Engineer: The target is a nitroreductase family deazaflavin-dependent oxidoreductase from Actinomycetes: MPEETGAARRRKVRRLQRYLINPPLVLALRLGVLPGHALLETTGRRTGRRRRTIVGVRLEGKVLWLVAEQGSHAGYVRNLMANPEIKVFHERRWYRATAALDPDTDPEALLDAWPDARHARNVRRFGTDLKVIRVEVAEPAT

The starting design is a 77-residue minibinder: MSEANLRYLVEMVREFAARHPEAFEDPDVQPDGPGQFLSFMRRALLVIAEEFGSERAYEIAAALTDEDLEEVFDELA

In silico complex, binder last:
């Protein structure tokens, strides 16, 4: 096979996400048959642009925990740092939520106890700046 | 991964795409990062397998290694 450039591989990844990966996952989330995942909607403060990110989460009470594998290098993380009032799609509906980095929770400890060990392994293996984000779920956004 | 198993999964993915235009109503979901990309490929295959009620497809998808997922990626891309 010819050697792919980094840009060419990134274009393939984006195409697969749009046409293979995202559709079945979003459909499963809408149907309530994908526990352990949520869809975060964050907003760029300067641009007003919505950003929707599918993430693995761990629910404890009204708190969704996640480990951002790229830390503040990810756009959705920078958005929630600037505007912590976000929306989260979980259990078949949108909820208002407040999100914040949690520097006091060790991301490695959280991943060690993660229900899906393959997810935790991939986040740990490919993560460049692991950050814990705490999402406190509030009222439905109806 | 065997050629037969690869073909089986690829055909199922193409059938899913043909049957579910509504799944593309929110296409601009952004990746969290490369680690989640591999996890999401596996999960997408498992969801599709469950949608079709295919125990064979589910068992194949659940057993895929990262190298197997690269093979599926190459075939579909």
């Amino acid at each position: 096979m010819p050697e792919e450039t980094g840009a060419a591989r990134r274009r393939k990844v984006r195409r697969l996400q749009r046409y293979l990966i995202n559709p079945p996952l979003v459909l499963a989330l809408r149907l309530g048959v994908l526990p352990g995942h949520a869809l975060l909607e964050t907003t760029g403060r300067r641009t007003g642009r919505r950003r929707r990110t599918i993430v693995g989460v761990r629910l404890e009470g009204k708190v969704l925990w996640l480990v951002a594998e790229q830390g503040s290098h990810a756009g959705y993380v920078r958005n929630l740092m600037a505007n912590p009032e976000i929306k989260v799609f979980h259990e078949r509906r949108w909820y208002r939520a407040t999100a914040a980095l949690d520097p006091d929770t060790d991301p490695e400890a959280l991943l060690d106890a993660w229900p899906d060990a393959r997810h935790a392994r991939n986040v740990r293996r490919f993560g460049t700046d692991l950050k814990v984000i705490r999402v406190e779920v509030a009222e439905p956004a109806t | 991964m065997s050629e037969a198993n690869l073909r089986y999964l690829v055909e199922m993915v193409r059938e899913f795409a043909a049957r579910h235009p509504e799944a593309f109503e929110d296409p601009d979901v952004q990746p969290d990062g490369p680690g989640q990309f591999l996890s999401f490929m596996r999960r997408a295959l498992l969801v599709i397998a469950e949608e079709f009620g295919s125990e064979r497809a589910y068992e194949i998808a659940a057993a895929l290694t990262d190298e197997d997922l690269e093979e599926v990626f190459d075939e579909l891309a």

How does it sit?

Analyst: Every structure and outcome here is computed, and none comes from an experiment. The binder's second helix runs through the interface, with Phe37 against target Val13, Gln17 and Ile21, and Phe40 against target Leu25, His37, Ile54 and Val55. The preceding loop pairs its backbone with a target strand at Arg52, while the fourth helix lies along target Arg9 to Leu16.

Engineer: What does Phe24→Gln/Phe73→Val do to the binder?

Analyst: Predicted affinity rises, so this mutant becomes the parent, the design that further mutations build on. Gln24 keeps the loop against target Tyr19 and Pro23, and its amide adds a hydrogen bond to the Tyr19 backbone. Val73 retains target Leu16 but gives up Arg9, Lys12 and Val13. The new bond may outweigh the lost packing, though neither mutation is seen alone.

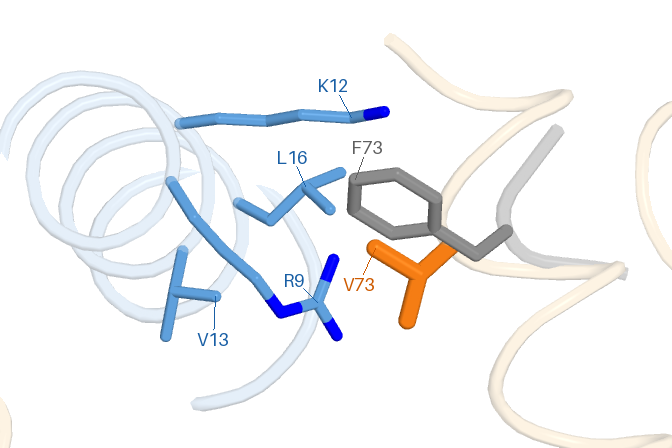
Phe73→Val, with the old side chain gray, the new one orange, and target Arg9, Lys12, Val13 and Leu16 blue. Here and below, any dashes link polar atoms that lie close in one sampled model; some don't hold up in repeat predictions, and the text doesn't count them.

Engineer: And Ala23→Met/Gly33→Arg/Ser39→Lys/Phe40→Val?

Analyst: Predicted affinity falls sharply, and no reliable bound arrangement emerges. In the parent, Ser39 hydrogen-bonds to target His119 and Phe40 fills a largely hydrophobic patch. Lysine may be too long for the first role and valine too small for the second, but the loop mutations could also contribute.

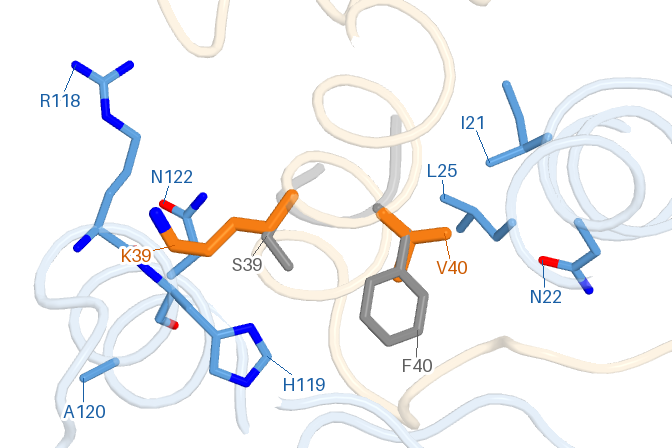
Phe40→Val and Ser39→Lys overlaid on the parent's pose, near target Ile21, Leu25, His119 and Asn122.

Engineer: How about Val47→Pro/Glu70→Asp?

Analyst: It lowers predicted affinity and leaves the binder's placement uncertain. Val47 rests on target Pro24 and Ala28 from within the second helix, which proline probably disrupts. The shorter aspartate might also strain the salt bridge from position 70 to target Arg9.

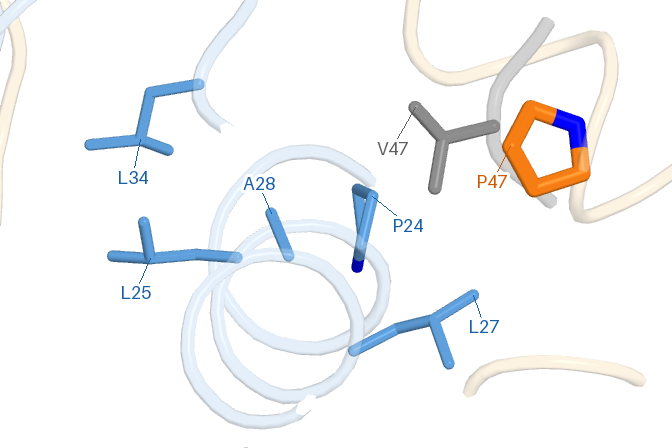
Val47→Pro beside target Pro24, Leu25, Leu27, Ala28 and Leu34.

Engineer: What happens with Leu38→Val/Ser39→Gly?

Analyst: Predicted affinity falls. Leu38 leans on target Phe126, which valine only grazes, and glycine cannot make serine's hydrogen bond to target His119. Both replacements also favor helices less, so the cost could lie in folding as well as contact.

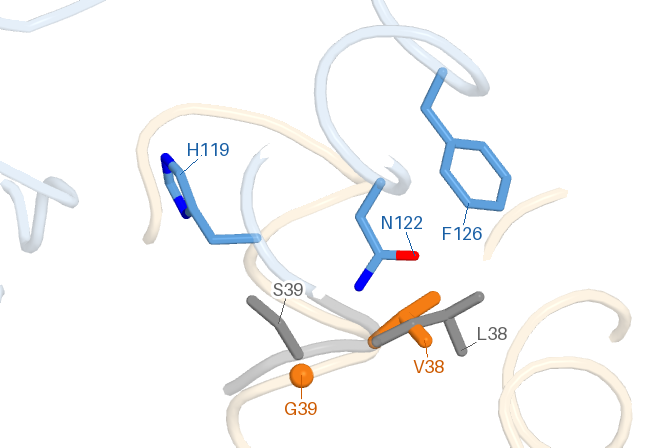
Ser39→Gly and Leu38→Val with target His119, Asn122 and Phe126.

Engineer: And Ala23→Lys/Arg42→Met/Asp66→Tyr?

Analyst: There is a large fall in predicted affinity, with no dependable pose. Replacing Arg42 removes a positive charge beside target Arg118, but tyrosine cannot keep Asp66's salt bridges to target Arg121 and Arg125, and lysine puts a long, charged chain where Ala23 meets target Pro23. Which matters most is unresolved.

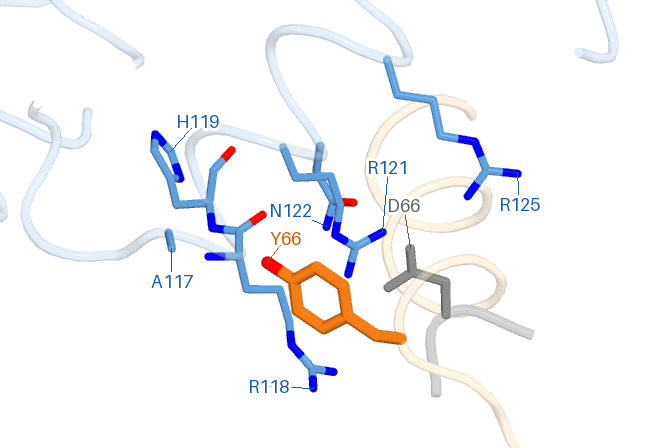
Asp66→Tyr superimposed on the parent's pose, near target Arg118, Arg121 and Arg125.

Engineer: What does Ala44→Leu do alone?

Analyst: Predicted affinity is essentially unchanged, and the parent stays. This second-helix position trades target Ile21 and Leu25 for Pro24. Elsewhere, binder Asp32 gains a hydrogen bond to target Gln70 while binder Gln24 loses its bond to target Tyr19. The extra bulk seems to be absorbed without net benefit.

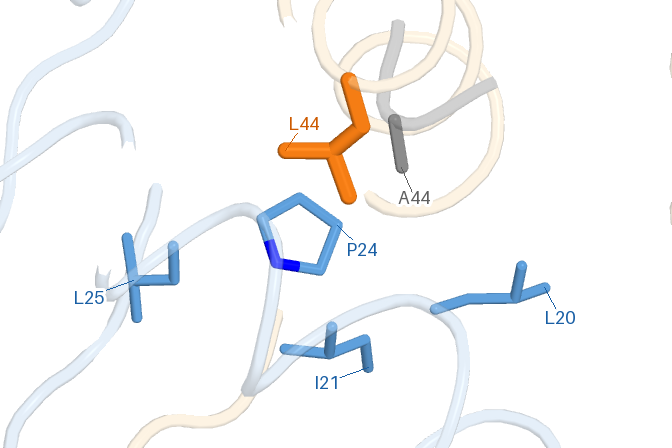
Ala44→Leu among target Leu20, Ile21, Pro24 and Leu25.

Engineer: How does Pro34→Asn/Phe40→Val/Ala44→Tyr fare?

Analyst: Predicted affinity drops steeply, and the binder cannot be placed with confidence. The mutant replaces the proline resting on target Phe126, removes the Phe40 ring, and puts a large ring where alanine meets target Ile21 and Leu25. Both mutants with Val40 fare badly, which suggests that Phe40 matters without proving it.

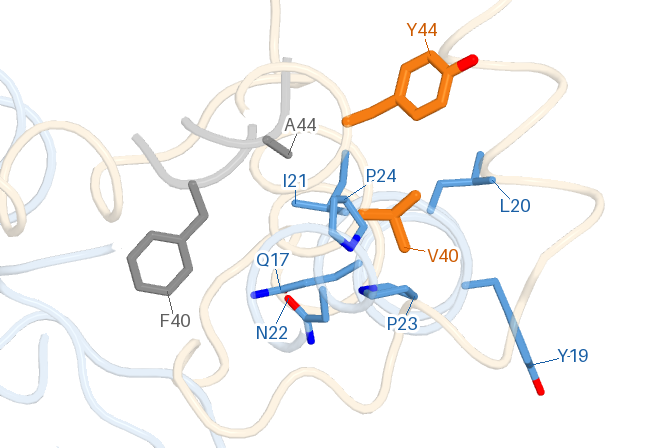
Phe40→Val and Ala44→Tyr laid onto the parent's pose, near target Leu20, Ile21, Asn22 and Pro24.

Engineer: What about Asp26→Glu/Ala77→Pro?

Analyst: This pair raises predicted affinity and is carried forward. Loop residue 26 gives up salt bridges to target Arg50 and Arg52, while the terminal residue moves from target Lys12 to Tyr19. The binder shifts, bringing its Val13 and Ala17 onto that tyrosine as its Gln24 leaves. Nonpolar packing around the ring may repay the lost bridges.

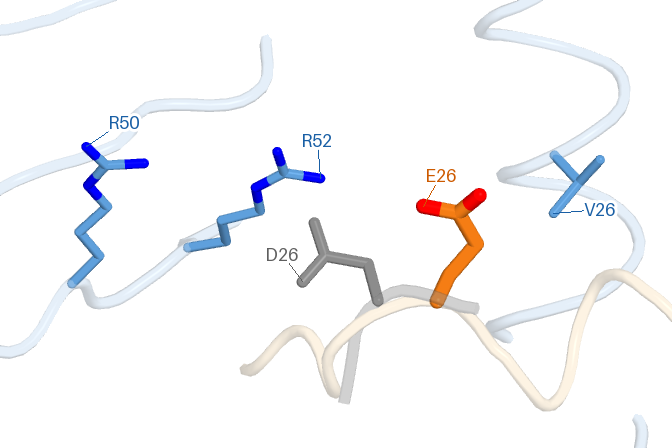
Asp26→Glu with target Val26, Arg50 and Arg52.

Engineer: And Asp66→Pro?

Analyst: Predicted affinity rises, making this the parent. Proline loses the salt bridge to target Arg125 and finds no lasting contact itself. However, binder Phe37, Ser39 and Phe40 gain contacts with target Ile21, Asn22 preceding none of them directly, but rather Asn122 and Leu25 respectively. Proline often suits the start of a helix, so it may help indirectly by settling the fourth. Evidently the aspartate is dispensable in this parent.

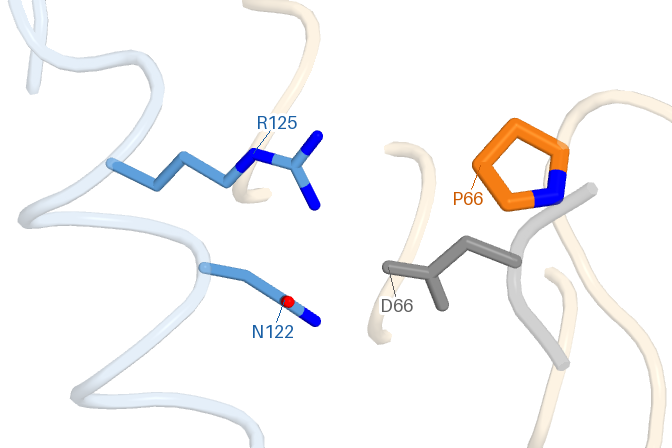
Asp66→Pro near target Asn122 and Arg125.

Engineer: What comes of Glu22→Asp/Phe37→Arg/Met41→Ala?

Analyst: Predicted affinity goes up, and all three are kept. Asp22 loses the salt bridge to target Arg30, Arg37 holds target Leu16 but not Ile21, and Ala41 still reaches target Leu20. Binder Pro31 picks up target Ile21, and binder Phe40 adds target Leu34. These exchanges do not clearly explain the gain.

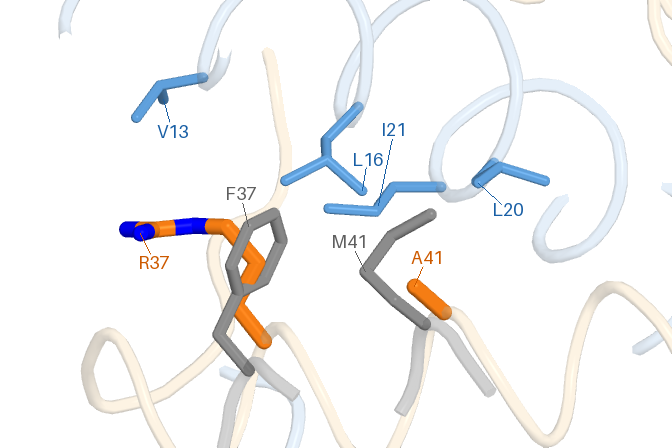
Phe37→Arg and Met41→Ala with target Val13, Leu16, Leu20 and Ile21.

Engineer: And Ala44→Trp/Leu64→Trp?

Analyst: Predicted affinity falls a long way. Trp44 extends beyond target Pro24 to Leu27 and Ala28, and Trp64 gains a backbone hydrogen bond to target Arg118. Meanwhile binder Phe40 loses target Leu34, and binder Arg43 loses target His37. The bulky rings may gain their own contacts while unseating the second helix.

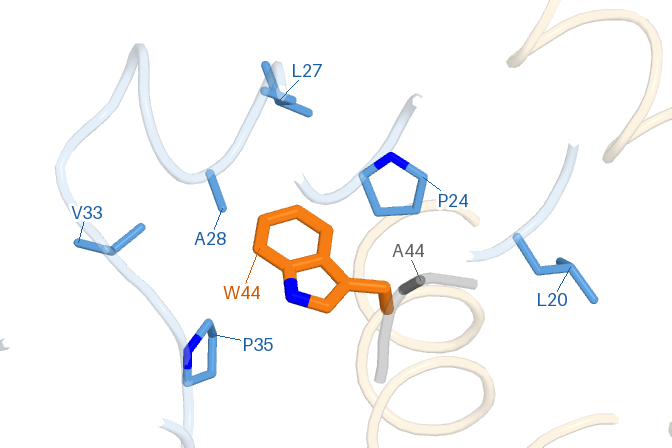
Ala44→Trp beside target Leu20, Pro24, Leu27 and Ala28.

Engineer: How about Val29→Ile/Pro31→Ser/Val47→Ile/Ala62→Glu?

Analyst: A rise in predicted affinity makes this the new parent. The pose shifts, with Ile29 adding packing on target Asn22 and Leu39, and Ser31 exchanging proline's contact with target Ile21 for a hydrogen bond to Gln17. Ile47 reaches target Pro24 and Leu25, where valine made little contact. Glu62 keeps its backbone bond to target Arg118 and adds a salt bridge. Each looks chemically useful, but their shares cannot be separated.

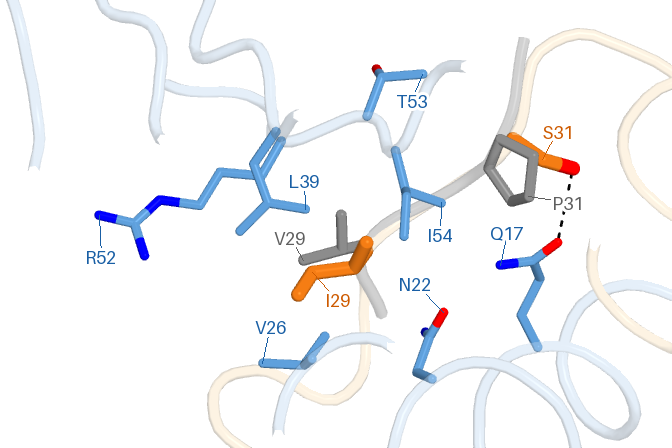
Val29→Ile and Pro31→Ser with target Gln17, Asn22, Leu39, Arg52 and Ile54.

Engineer: What does Gln30→Met/Ile47→Leu/Glu62→Ile/Val72→Leu give?

Analyst: Much lower predicted affinity. Position 30 loses its backbone pairing with target Arg52 and Ile54, and neighboring loop hydrogen bonds go too. Ile62 loses both links to target Arg118. The two leucines preserve the earlier contacts, so the lost polar interactions are the likelier cause.

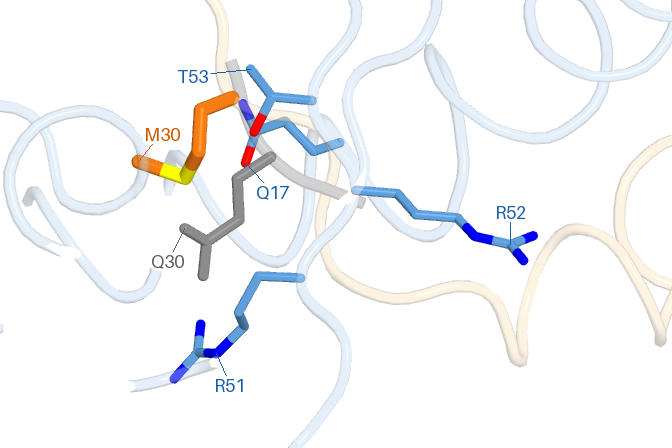
Gln30→Met near target Gln17, Arg51, Arg52 and Thr53.

Engineer: And Glu26→Ala/Phe40→Tyr/Ala44→Gln/Val73→Thr?

Analyst: Predicted affinity falls heavily, leaving no trustworthy pose. In this parent Glu26 bridges to target Arg52, which alanine cannot do. The other mutations bring polar groups into close packing, at position 40 against target Leu25 and Ile54, at 44 against Ile21 and Pro24, and at 73 against Leu16. Burying those groups without partners would plausibly be costly.

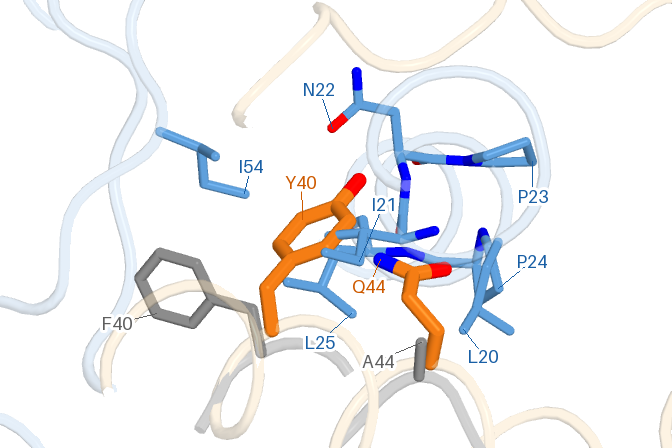
Phe40→Tyr and Ala44→Gln overlaid on the parent's pose, near target Ile21, Pro24, Leu25 and Ile54.

Engineer: What about Leu45→Val?

Analyst: That alone sends predicted affinity far down, and the bound position becomes uncertain. Leu45 reaches from the second helix to target Leu20. Valine is shorter and branches next to the backbone, so it may both miss that contact and weaken the helix.

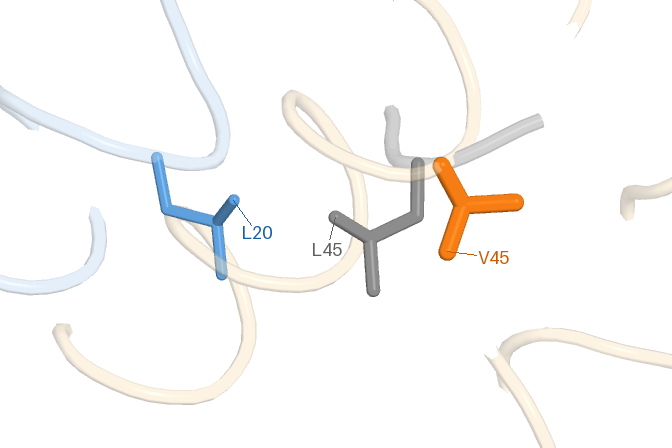
Leu45→Val laid onto the parent's pose beside target Leu20.

Engineer: How does Asp32→Tyr/Glu62→Gln/Leu69→Phe do?

Analyst: Predicted affinity drops sharply. Asp32 hydrogen-bonds to target Gln70, Tyr76 and the Glu69 backbone, whereas tyrosine moves to target Thr53 and Ile54 in a shifted pose. Gln62 lets go of target Arg118, and Phe69 loses leucine's contact with target Leu16. Any of these losses could contribute.

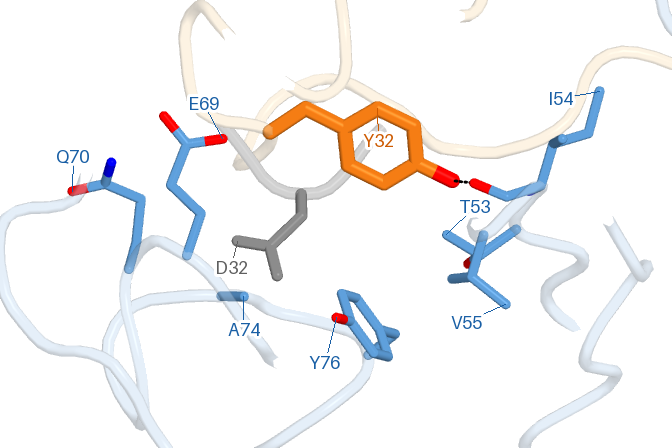
Asp32→Tyr with target Thr53, Ile54, Glu69, Gln70 and Tyr76.

Engineer: And Val13→Phe/Gln24→Val/Gly33→Leu?

Analyst: The fall in predicted affinity is large. Phe13 still meets target Leu20, while Val24 and Leu33 turn glancing contacts into packing on target Pro23 and Glu69. Yet binder Gln30 and Ser31 lose hydrogen bonds to target Ile54 and Gln17. Perhaps the loop needs glycine's flexibility, though that mutation is not isolated.

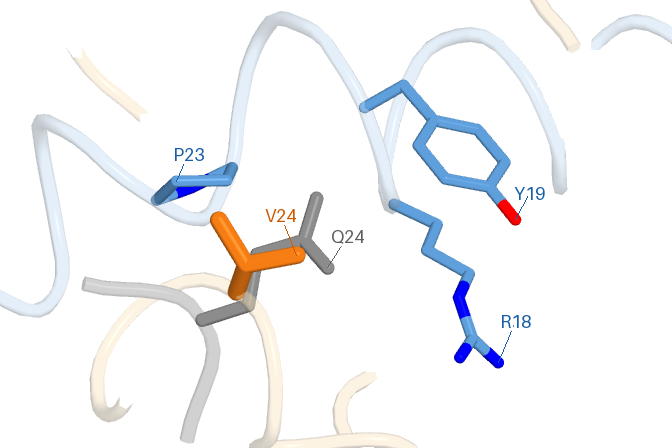
Gln24→Val near target Arg18, Tyr19 and Pro23.

Engineer: Which design is best overall?

Analyst: The parent formed by Val29→Ile/Pro31→Ser/Val47→Ile/Ala62→Glu, whose predicted affinity is far above the start's. It also carries Phe24→Gln/Phe73→Val, Asp26→Glu/Ala77→Pro, Asp66→Pro and Glu22→Asp/Phe37→Arg/Met41→Ala. Its interface is modelled with confidence, and its sequence is: MSEANLRYLVEMVREFAARHPDAQEEPDIQSDGPGQRLSFARRALLIIAEEFGSERAYEIAEALTPEDLEEVVDELP

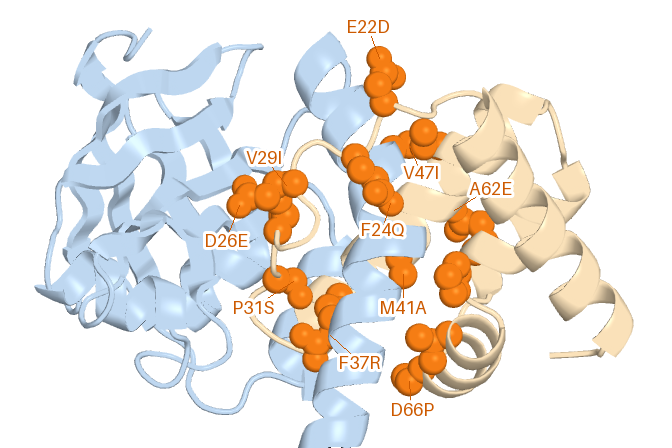
The final complex, with the target pale blue, the binder pale orange and side chains that differ from the start as orange spheres.

Engineer: So what does this target want from a binder?

Analyst: The predictions favor an intact second helix with a fitted hydrophobic face: Phe40 against target Leu25, His37 and Ile54, Ile47 against target Pro24 and Leu25, and Leu45 against target Leu20. Position 44 accepts alanine or leucine. In the binder loop, they favor Ile29 packing on target Leu39, backbone pairing from Gln30 to the target strand, and short polar side chains at 31 and 32 for target Gln17, Gln70 and Tyr76. Glutamate at 62 complements target Arg118, while Val73 and Pro77 cover target Leu16 and Tyr19.

They disfavor valine at 45, the clearest warning because it stands alone. On the weaker evidence of combined mutations, they also argue against valine or tyrosine at 40, aromatic or polar bulk at 44, proline at 47, and replacing Asp32, Gly33, Ser39 or Glu62.